Target: trimethylguanosine synthase from Ogataea, possibly a single domain of it. METEILDRREKIPKDLVKYWKSRYTLFSKFDDGIKLTRELWFSVTPQDLAVYTAKFIRHCYPDTQTVLDLFCGGGGNSIQFIRVYQKCVCVDYNEVNLACTANNVHVYFDQNQLDQAGKSLQLLNCDWKYALPNDNPEDPVAYAQTQSIVKSLKVDIIFASPPWGGPKYLDQETFDLRALEPLPLDDLLRSCLQISDKIVLFLPRNSDLDQLHRMSMEVFGPAVKVRVTKAKINGRIKGLLCFWGSNFYDYQRN
Starting binder, a 65-residue minibinder: MKKYAYAAKDKKGKVSKWLLEEEDDDGITTYILRNATDEEVELFEKKSGELISPKKDYDIYKIKL

The predicted pose of the binder on its target:
């Protein structure tokens, strides 16, 4: 039911029709076998935004080889990362999401193309709410699995588009970054810092920028700088791209 | 090119200082979130700013640079 692939018009419920109508802004090759669940239809990053993100990261850090797509979902960002980089590691707690990501990447780049380019896609299943050390985890098996993955990850840059709680985030004038799931912003950043100090987050458009900066200072210290770009598609702000890393805020436009 | 700063004033009246530099680029607006320098704090105290966001523990002002 909730895991059903909704890839044809006749399967699209009424509340997803607007997403279906704009499907080519999500995936240019949608007709070539893109697979999305109901939840993924609501959450996938628009293609132009994913392209911008991958290119901006490459421009700021041209030696990047491996990017982590944390909370990869339907693979909208993973597609654009593997286009630009040698390796994309994709993490999601939901195995159906990971299957969709693998399928959707292969719609754009089949295995022969990836092999010939020397590129690899790695899919990892873990629950990132357990990414920080915890003496008394609610689920010790999931905790051990996630800790093993966190300790083994070798990536240059982390991108994360955490879930925002669906349409309900718009019920607020300002999104409280302490309510970010699966971890509040400061813990999410600390979890990423175990692996890389180059971090990119896609956050709600109504995030409190003052809170964002204060929470960043709690994690990185008072000298931290955060580059925040309002991501705009067709005149509508879709969210905030937030960048931690010296080359992101020292970047000069050419 | 328009440049603005955003400054926070805490409830003790001290400028406690975030600098949000706004930049418009092909429909993409970018901010740099950082602390103001001591020189910028002095400038912010001398310039009139527009109160744009009262908060529980501080107020945010917009100041044209």

The structures and every change in binding described here come from computation; nothing was measured at the bench.

The first candidate puts lysine in place of Glu23 and leucine in place of Gly27, with the starting design as the reference. The model rates it less likely to bind. Glu23, on the binder's second strand, has no lasting contact with the target. Lys23 does find partners: it hydrogen-bonds to the target's Gln252, and its backbone hydrogen-bonds to Arg253. Leu27, on the third strand, only grazes the target's Lys232, as Gly27 does. New contacts evidently don't guarantee a better prediction. One possible reason is that lysine brings positive charge close to Arg253, which is also positive. The reference stays as it is.

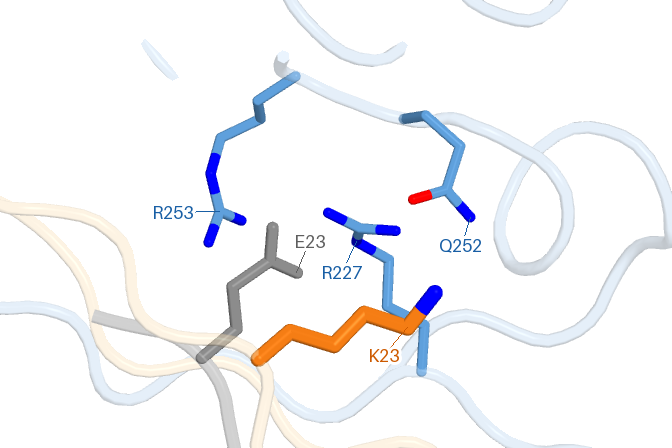
Lysine in place of the binder's Glu23, near target residues Arg227, Gln252 and Arg253, with the old side chain in gray, the new one in orange and the target's residues in blue. Dashes in these pictures mark polar contacts in a single prediction; the text follows the consensus of the predictions, so the two can differ.

The next candidate has histidine in place of Tyr58, on the binder's fifth strand. Its predicted affinity is about the same as the reference's. Tyr58 hydrogen-bonds to the target's Asp210 and packs against it, while His58 makes only slight contact with Asp210 and Arg214. The prediction hardly registers that loss, so the tyrosine's contacts probably contribute little in this version of the interface. The reference keeps Tyr58.

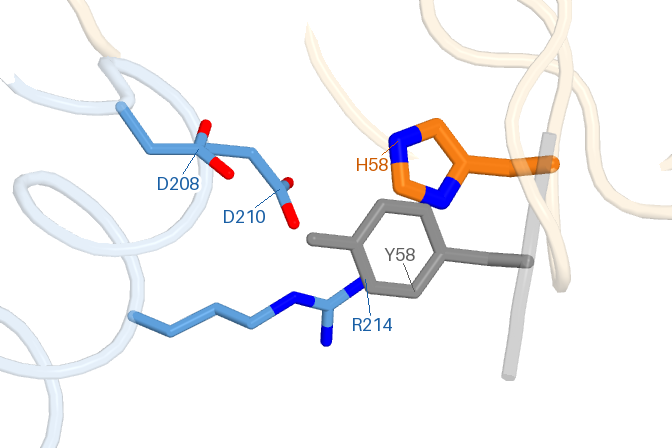
Histidine in place of the binder's Tyr58, with target residues Asp208, Asp210 and Arg214.

Now a single replacement in the middle of the third strand: glutamine in place of Leu33. This is expected to reduce affinity severely. Leu33 packs against the target's Leu212, His213, Val226 and Val228, and its backbone pairs with that of Val226. Gln33 isn't placed reliably enough to say what it touches. The likely problem is polarity, since glutamine is a poor match for a pocket lined largely by leucine and valine. Leu33 stays in the reference.

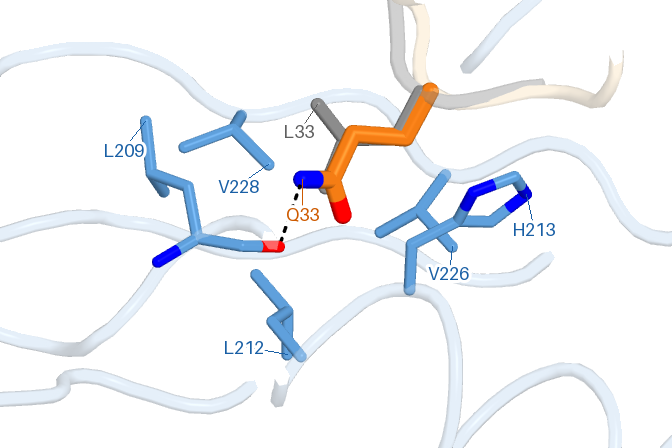
Glutamine in place of the binder's Leu33, with target residues Leu209, Leu212, His213, Val226 and Val228.

The same strand is changed again, with asparagine in place of Ile32 and isoleucine in place of Leu33. The modelled interaction is essentially unchanged. Ile32 packs on the target's Arg227 and Tyr249, and Asn32 keeps only Tyr249. Ile33 packs on Leu209 and His213 and retains the backbone hydrogen bond with Val226. Isoleucine is still greasy, which may be why position 33 tolerates it here, though with two replacements a gain at one site could be hiding a loss at the other. Neither is carried forward.

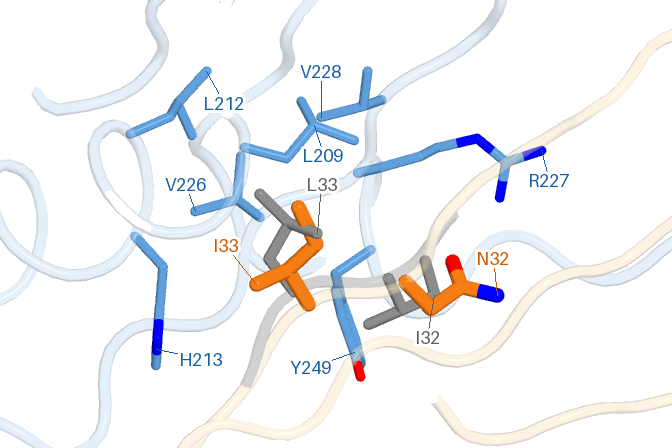
Isoleucine in place of the binder's Leu33 and asparagine in place of Ile32, with target residues Leu209, Leu212, His213, Val226, Arg227, Val228 and Tyr249.

Next come arginine in place of Tyr31 and asparagine in place of Lys55. The modelled interaction gets weaker. Tyr31, on the third strand, packs on the target's Leu209, Val228 and Lys230, hydrogen-bonds to Lys230, and pairs through its backbone with Val228. Lys55, in a loop, forms a salt bridge with Asp208. Neither new side chain has a dependable modelled position. Arginine may suffer from sitting near the positive Lys230, and asparagine has no charge to offer Asp208, but the pair can't be separated. The reference is unchanged.

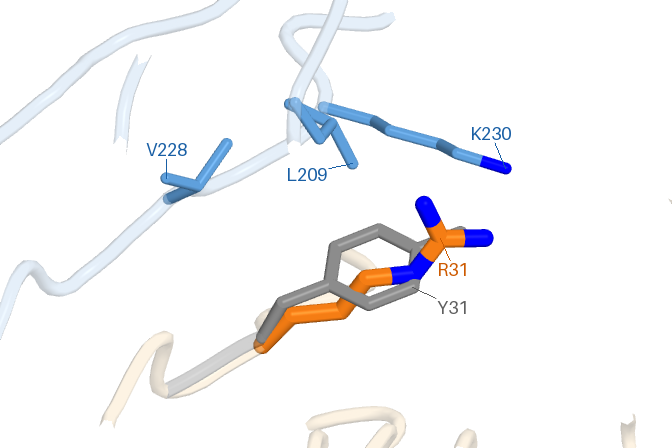
Arginine in place of the binder's Tyr31, with target residues Leu209, Val228 and Lys230.

Histidine in place of Tyr58 returns, this time with valine in place of Ile60 on the same strand. By the model, this candidate is about as likely to bind as the reference. His58 again has only a light touch on Asp210, and the shorter Val60 loses the packing that Ile60 has on that same residue. Thinning the contacts around Asp210 at this edge of the binder makes little difference to the prediction. Both original residues remain.

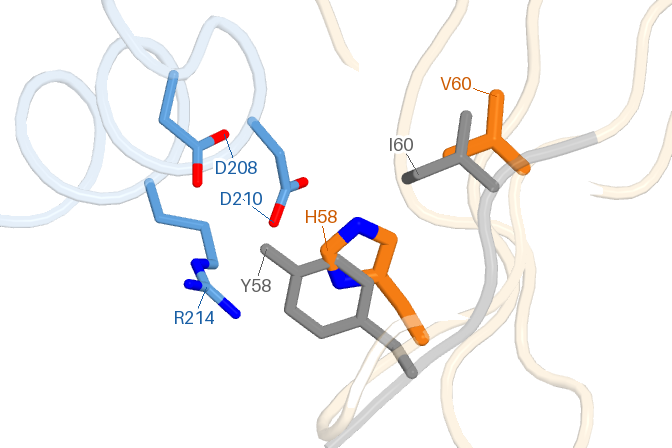
Histidine in place of the binder's Tyr58 and valine in place of Ile60, with target residues Asp208, Asp210 and Arg214.

The following candidate carries tyrosine in place of Ile32 and histidine in place of Arg34, both on the third strand. It is expected to enhance affinity. Ile32 packs on the target's Arg227 and Tyr249; Tyr32 keeps both and reaches Arg253 as well. Arg34 packs on Lys225, a residue of like charge, whereas His34 hydrogen-bonds to Tyr249. A plausible reason is that two aromatic side chains suit the surface around Tyr249 better, though the replacements aren't tested apart. Elsewhere, Lys17 now packs on Met217 and Leu19 on Leu209, while Leu33 lets go of Leu212. Tyr32 and His34 go into the reference.

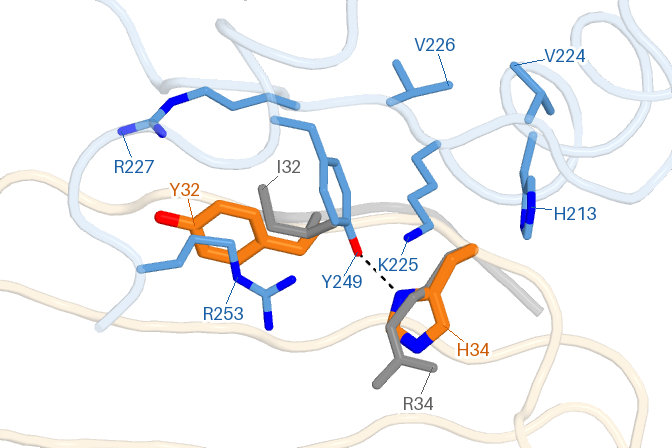
Tyrosine in place of the binder's Ile32 and histidine in place of Arg34, with target residues His213, Val224, Lys225, Val226, Arg227, Tyr249 and Arg253.

Against this updated reference, leucine replaces Tyr31 and tryptophan replaces Tyr58. The candidate is much less likely to bind, by the model. The two tyrosines hydrogen-bond to the target's Lys230 and Asp210 respectively, and neither newcomer has a trustworthy position. Leucine can't form a side-chain hydrogen bond, which may be part of the trouble, but the bulkier tryptophan could be equally to blame. Both tyrosines stay.

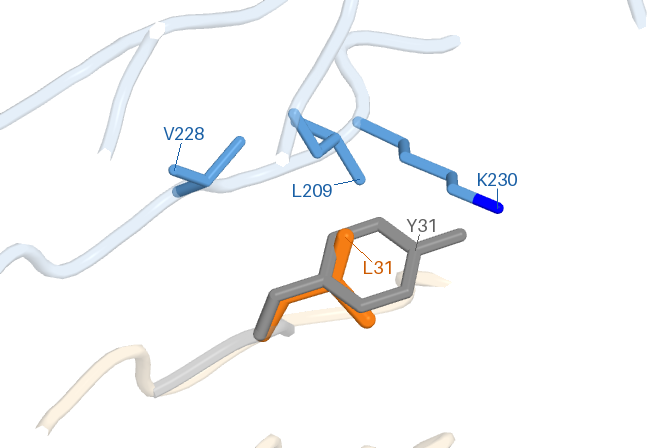
Leucine in place of the binder's Tyr31, with target residues Leu209, Val228 and Lys230.

One replacement comes next, on the second strand: arginine in place of Lys17. The modelled interaction gets much stronger. Lys17 already has a salt bridge with the target's Asp210 and packs on His213, Arg214 and Met217. Arg17 keeps all of that and also packs on Asp210. The charge is the same, so the benefit probably comes from arginine's larger, flatter end group covering more surface. It outweighs two drawbacks: Arg17 is still close to the like-charged Arg214, and Lys55 loses its salt bridge with Asp208. Arg17 joins the reference.

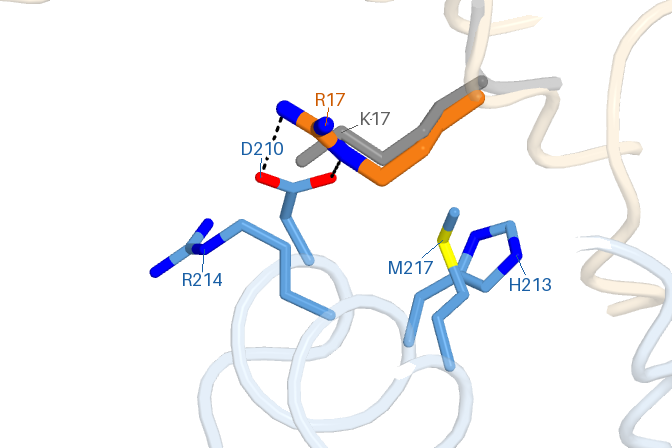
Arginine in place of the binder's Lys17, with target residues Asp210, His213, Arg214 and Met217.

Histidine now goes in at two places, replacing Arg17 and Tyr58. This is expected to reduce affinity sharply. His17 has a hydrogen bond to Asp210 where Arg17 has a salt bridge, and it no longer packs on Met217. His58 keeps the tyrosine's hydrogen bonds to Asp210 and Arg214. Lys55 even gains salt bridges with Asp208 and Asp210. The smaller side chain at 17 looks the likelier cause, though the pairing leaves that open. The reference holds.

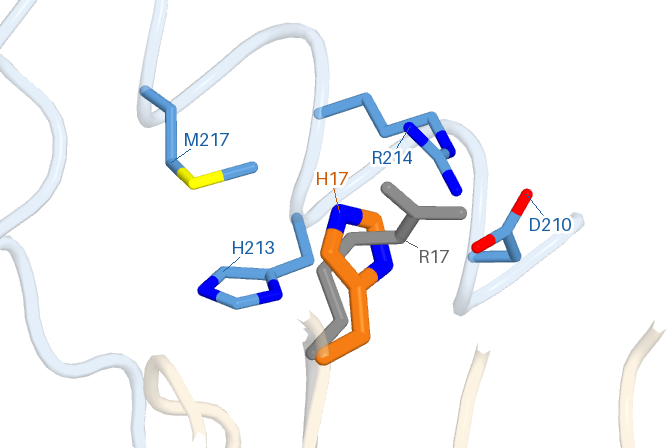
Histidine in place of the binder's Arg17, with target residues Asp210, His213, Arg214 and Met217.

Another pair at the same positions puts lysine in place of Arg17 and phenylalanine in place of Tyr58. The modelled interaction gets far weaker. Lys17 holds the salt bridge with Asp210 but no longer packs on His213, Arg214 or Met217. Phe58, lacking the tyrosine's hydroxyl, loses the hydrogen bonds to Asp210 and Arg214 and has no lasting contact. Either loss could matter, and neither is isolated. Arg17 and Tyr58 remain.

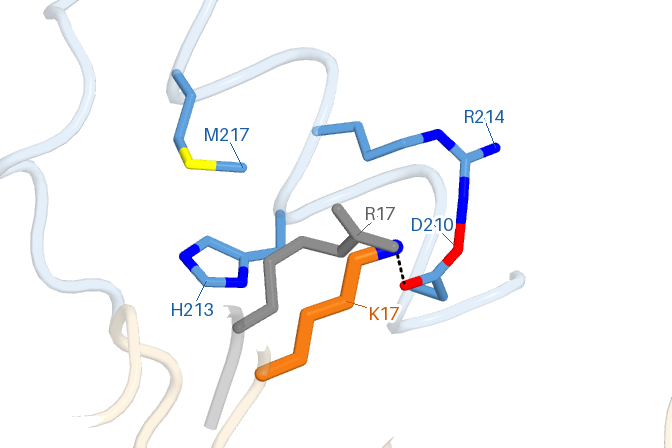
Lysine in place of the binder's Arg17, with target residues Asp210, His213, Arg214 and Met217.

Then alanine replaces Arg17 while arginine replaces Leu33. By the model, binding becomes much less likely. Ala17 is too short to keep any of the old contacts. Arg33 forms its own salt bridge with Asp210 and still pairs through its backbone with Val226, but it gives up the packing on Val226. Tyr58's hydrogen bonds and Leu19's packing on Leu209 vanish too. It seems that moving the positive charge from 17 to 33 doesn't make up for the rest. The reference is untouched.

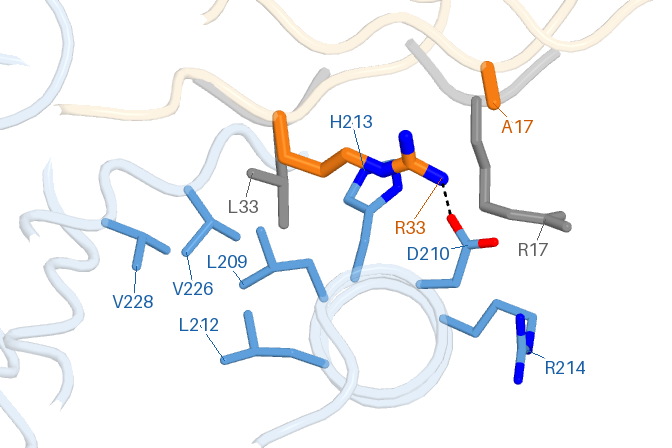
Arginine in place of the binder's Leu33 and alanine in place of Arg17, with target residues Leu209, Asp210, Leu212, His213, Arg214, Val226 and Val228.

The next candidate has phenylalanine in place of Leu20, on the second strand, and isoleucine in place of Leu33. It is expected to reduce affinity greatly. Leu20 only brushes the target's Arg253, and Phe20 has no steady contact. Ile33 packs on Leu209 and His213 and keeps its backbone bond to Val226. The changed sites themselves explain little. The losses lie nearby: Arg17 no longer packs on Arg214 and Met217, nor His34 on Tyr249. Neither replacement is kept.

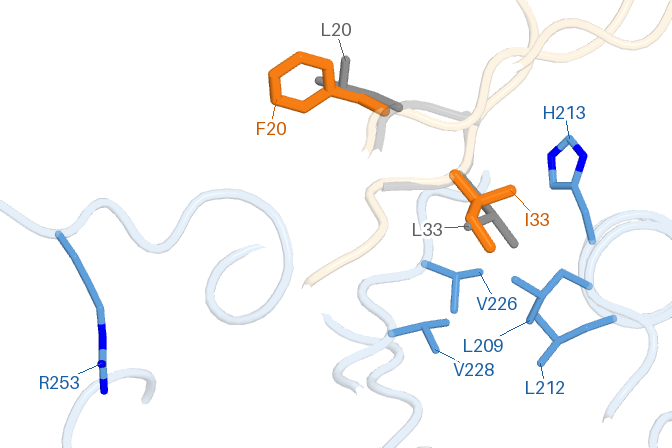
Isoleucine in place of the binder's Leu33 and phenylalanine in place of Leu20, with target residues Leu209, Leu212, His213, Val226, Val228 and Arg253.

Isoleucine in place of Leu19 and lysine in place of Asn35 make up the following candidate. The model finds it more likely to bind than the reference. Ile19, on the second strand, packs on Leu209 just as Leu19 does, and Lys35, at the end of the third, has only slight contacts, as Asn35 does. The visible gains are elsewhere: Asp24 and Asp26 both form salt bridges with the target's Arg253. Those opposite charges may account for the improvement, but how the replacements bring them about isn't clear. Ile19 and Lys35 are carried forward.

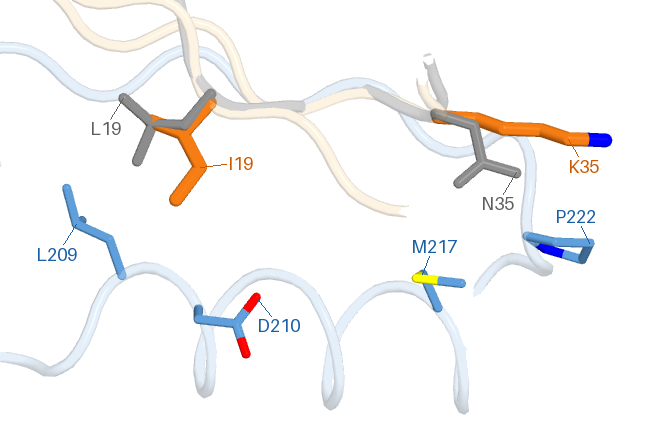
Lysine in place of the binder's Asn35 and isoleucine in place of Leu19, with target residues Leu209, Asp210, Met217 and Pro222.

The last candidate combines lysine in place of Arg17 with glutamate in place of Gly27. Its modelled interaction is far weaker. Lys17 keeps the salt bridge with Asp210 and the packing on His213 and Met217, but not the packing on Arg214. Glu27 touches Lys232 as faintly as glycine does, despite its opposite charge. The smaller reach of lysine is a reasonable suspect, in line with the earlier single replacement at 17. The reference stands.

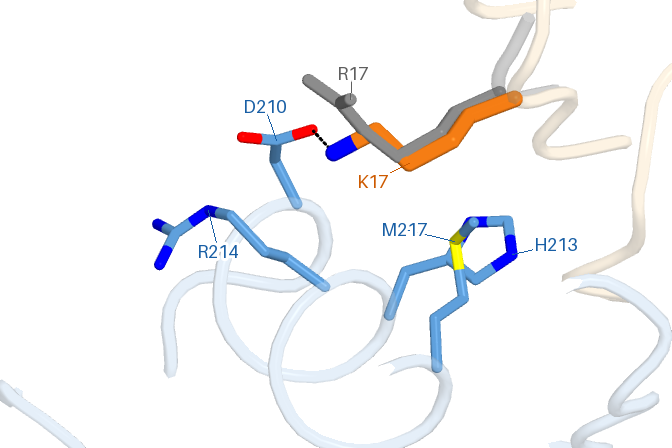
Lysine in place of the binder's Arg17, with target residues Asp210, His213, Arg214 and Met217.

The best design is therefore the reference with Arg17, Ile19, Tyr32, His34 and Lys35, predicted to be much more likely to bind than the starting design: MKKYAYAAKDKKGKVSRWILEEEDDDGITTYYLHKATDEEVELFEKKSGELISPKKDYDIYKIKL

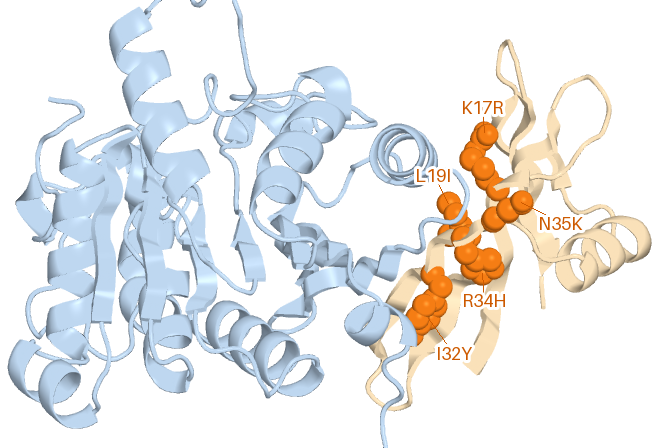
The whole final complex, with the target in pale blue, the binder in pale orange and the side chains that differ from the start as orange spheres.

For this target, the predictions favor a binder whose third strand pairs with the target strand running from Val226 to Lys230, with its second strand lying over the helix that holds Asp210, His213, Arg214 and Met217. Position 17 has the clearest lesson: it wants arginine, long and positive, to pair with Asp210 and cover its neighbors. Lysine is worse when tested alone, and histidine and alanine appear only in pairs that fare badly.

Position 33 wants a greasy side chain. Glutamine alone is very damaging, arginine fails in company, and isoleucine gives mixed results, so leucine is the safer choice. Tyrosine is the best-supported choice at 31, though both alternatives were tried alongside other changes. Tyrosine at 32 and histidine at 34 suit the area around Tyr249 as a pair. At 58, histidine was neutral in the starting design, but no replacement has been tested alone since Arg17 arrived, so keeping tyrosine is the cautious choice.

Near Arg253, negative side chains such as Asp24 and Asp26 look helpful, and adding positive charge looks risky. Above all, don't judge a replacement by whether it gains a contact or keeps a salt bridge: several candidates here do so and are still predicted to bind less well.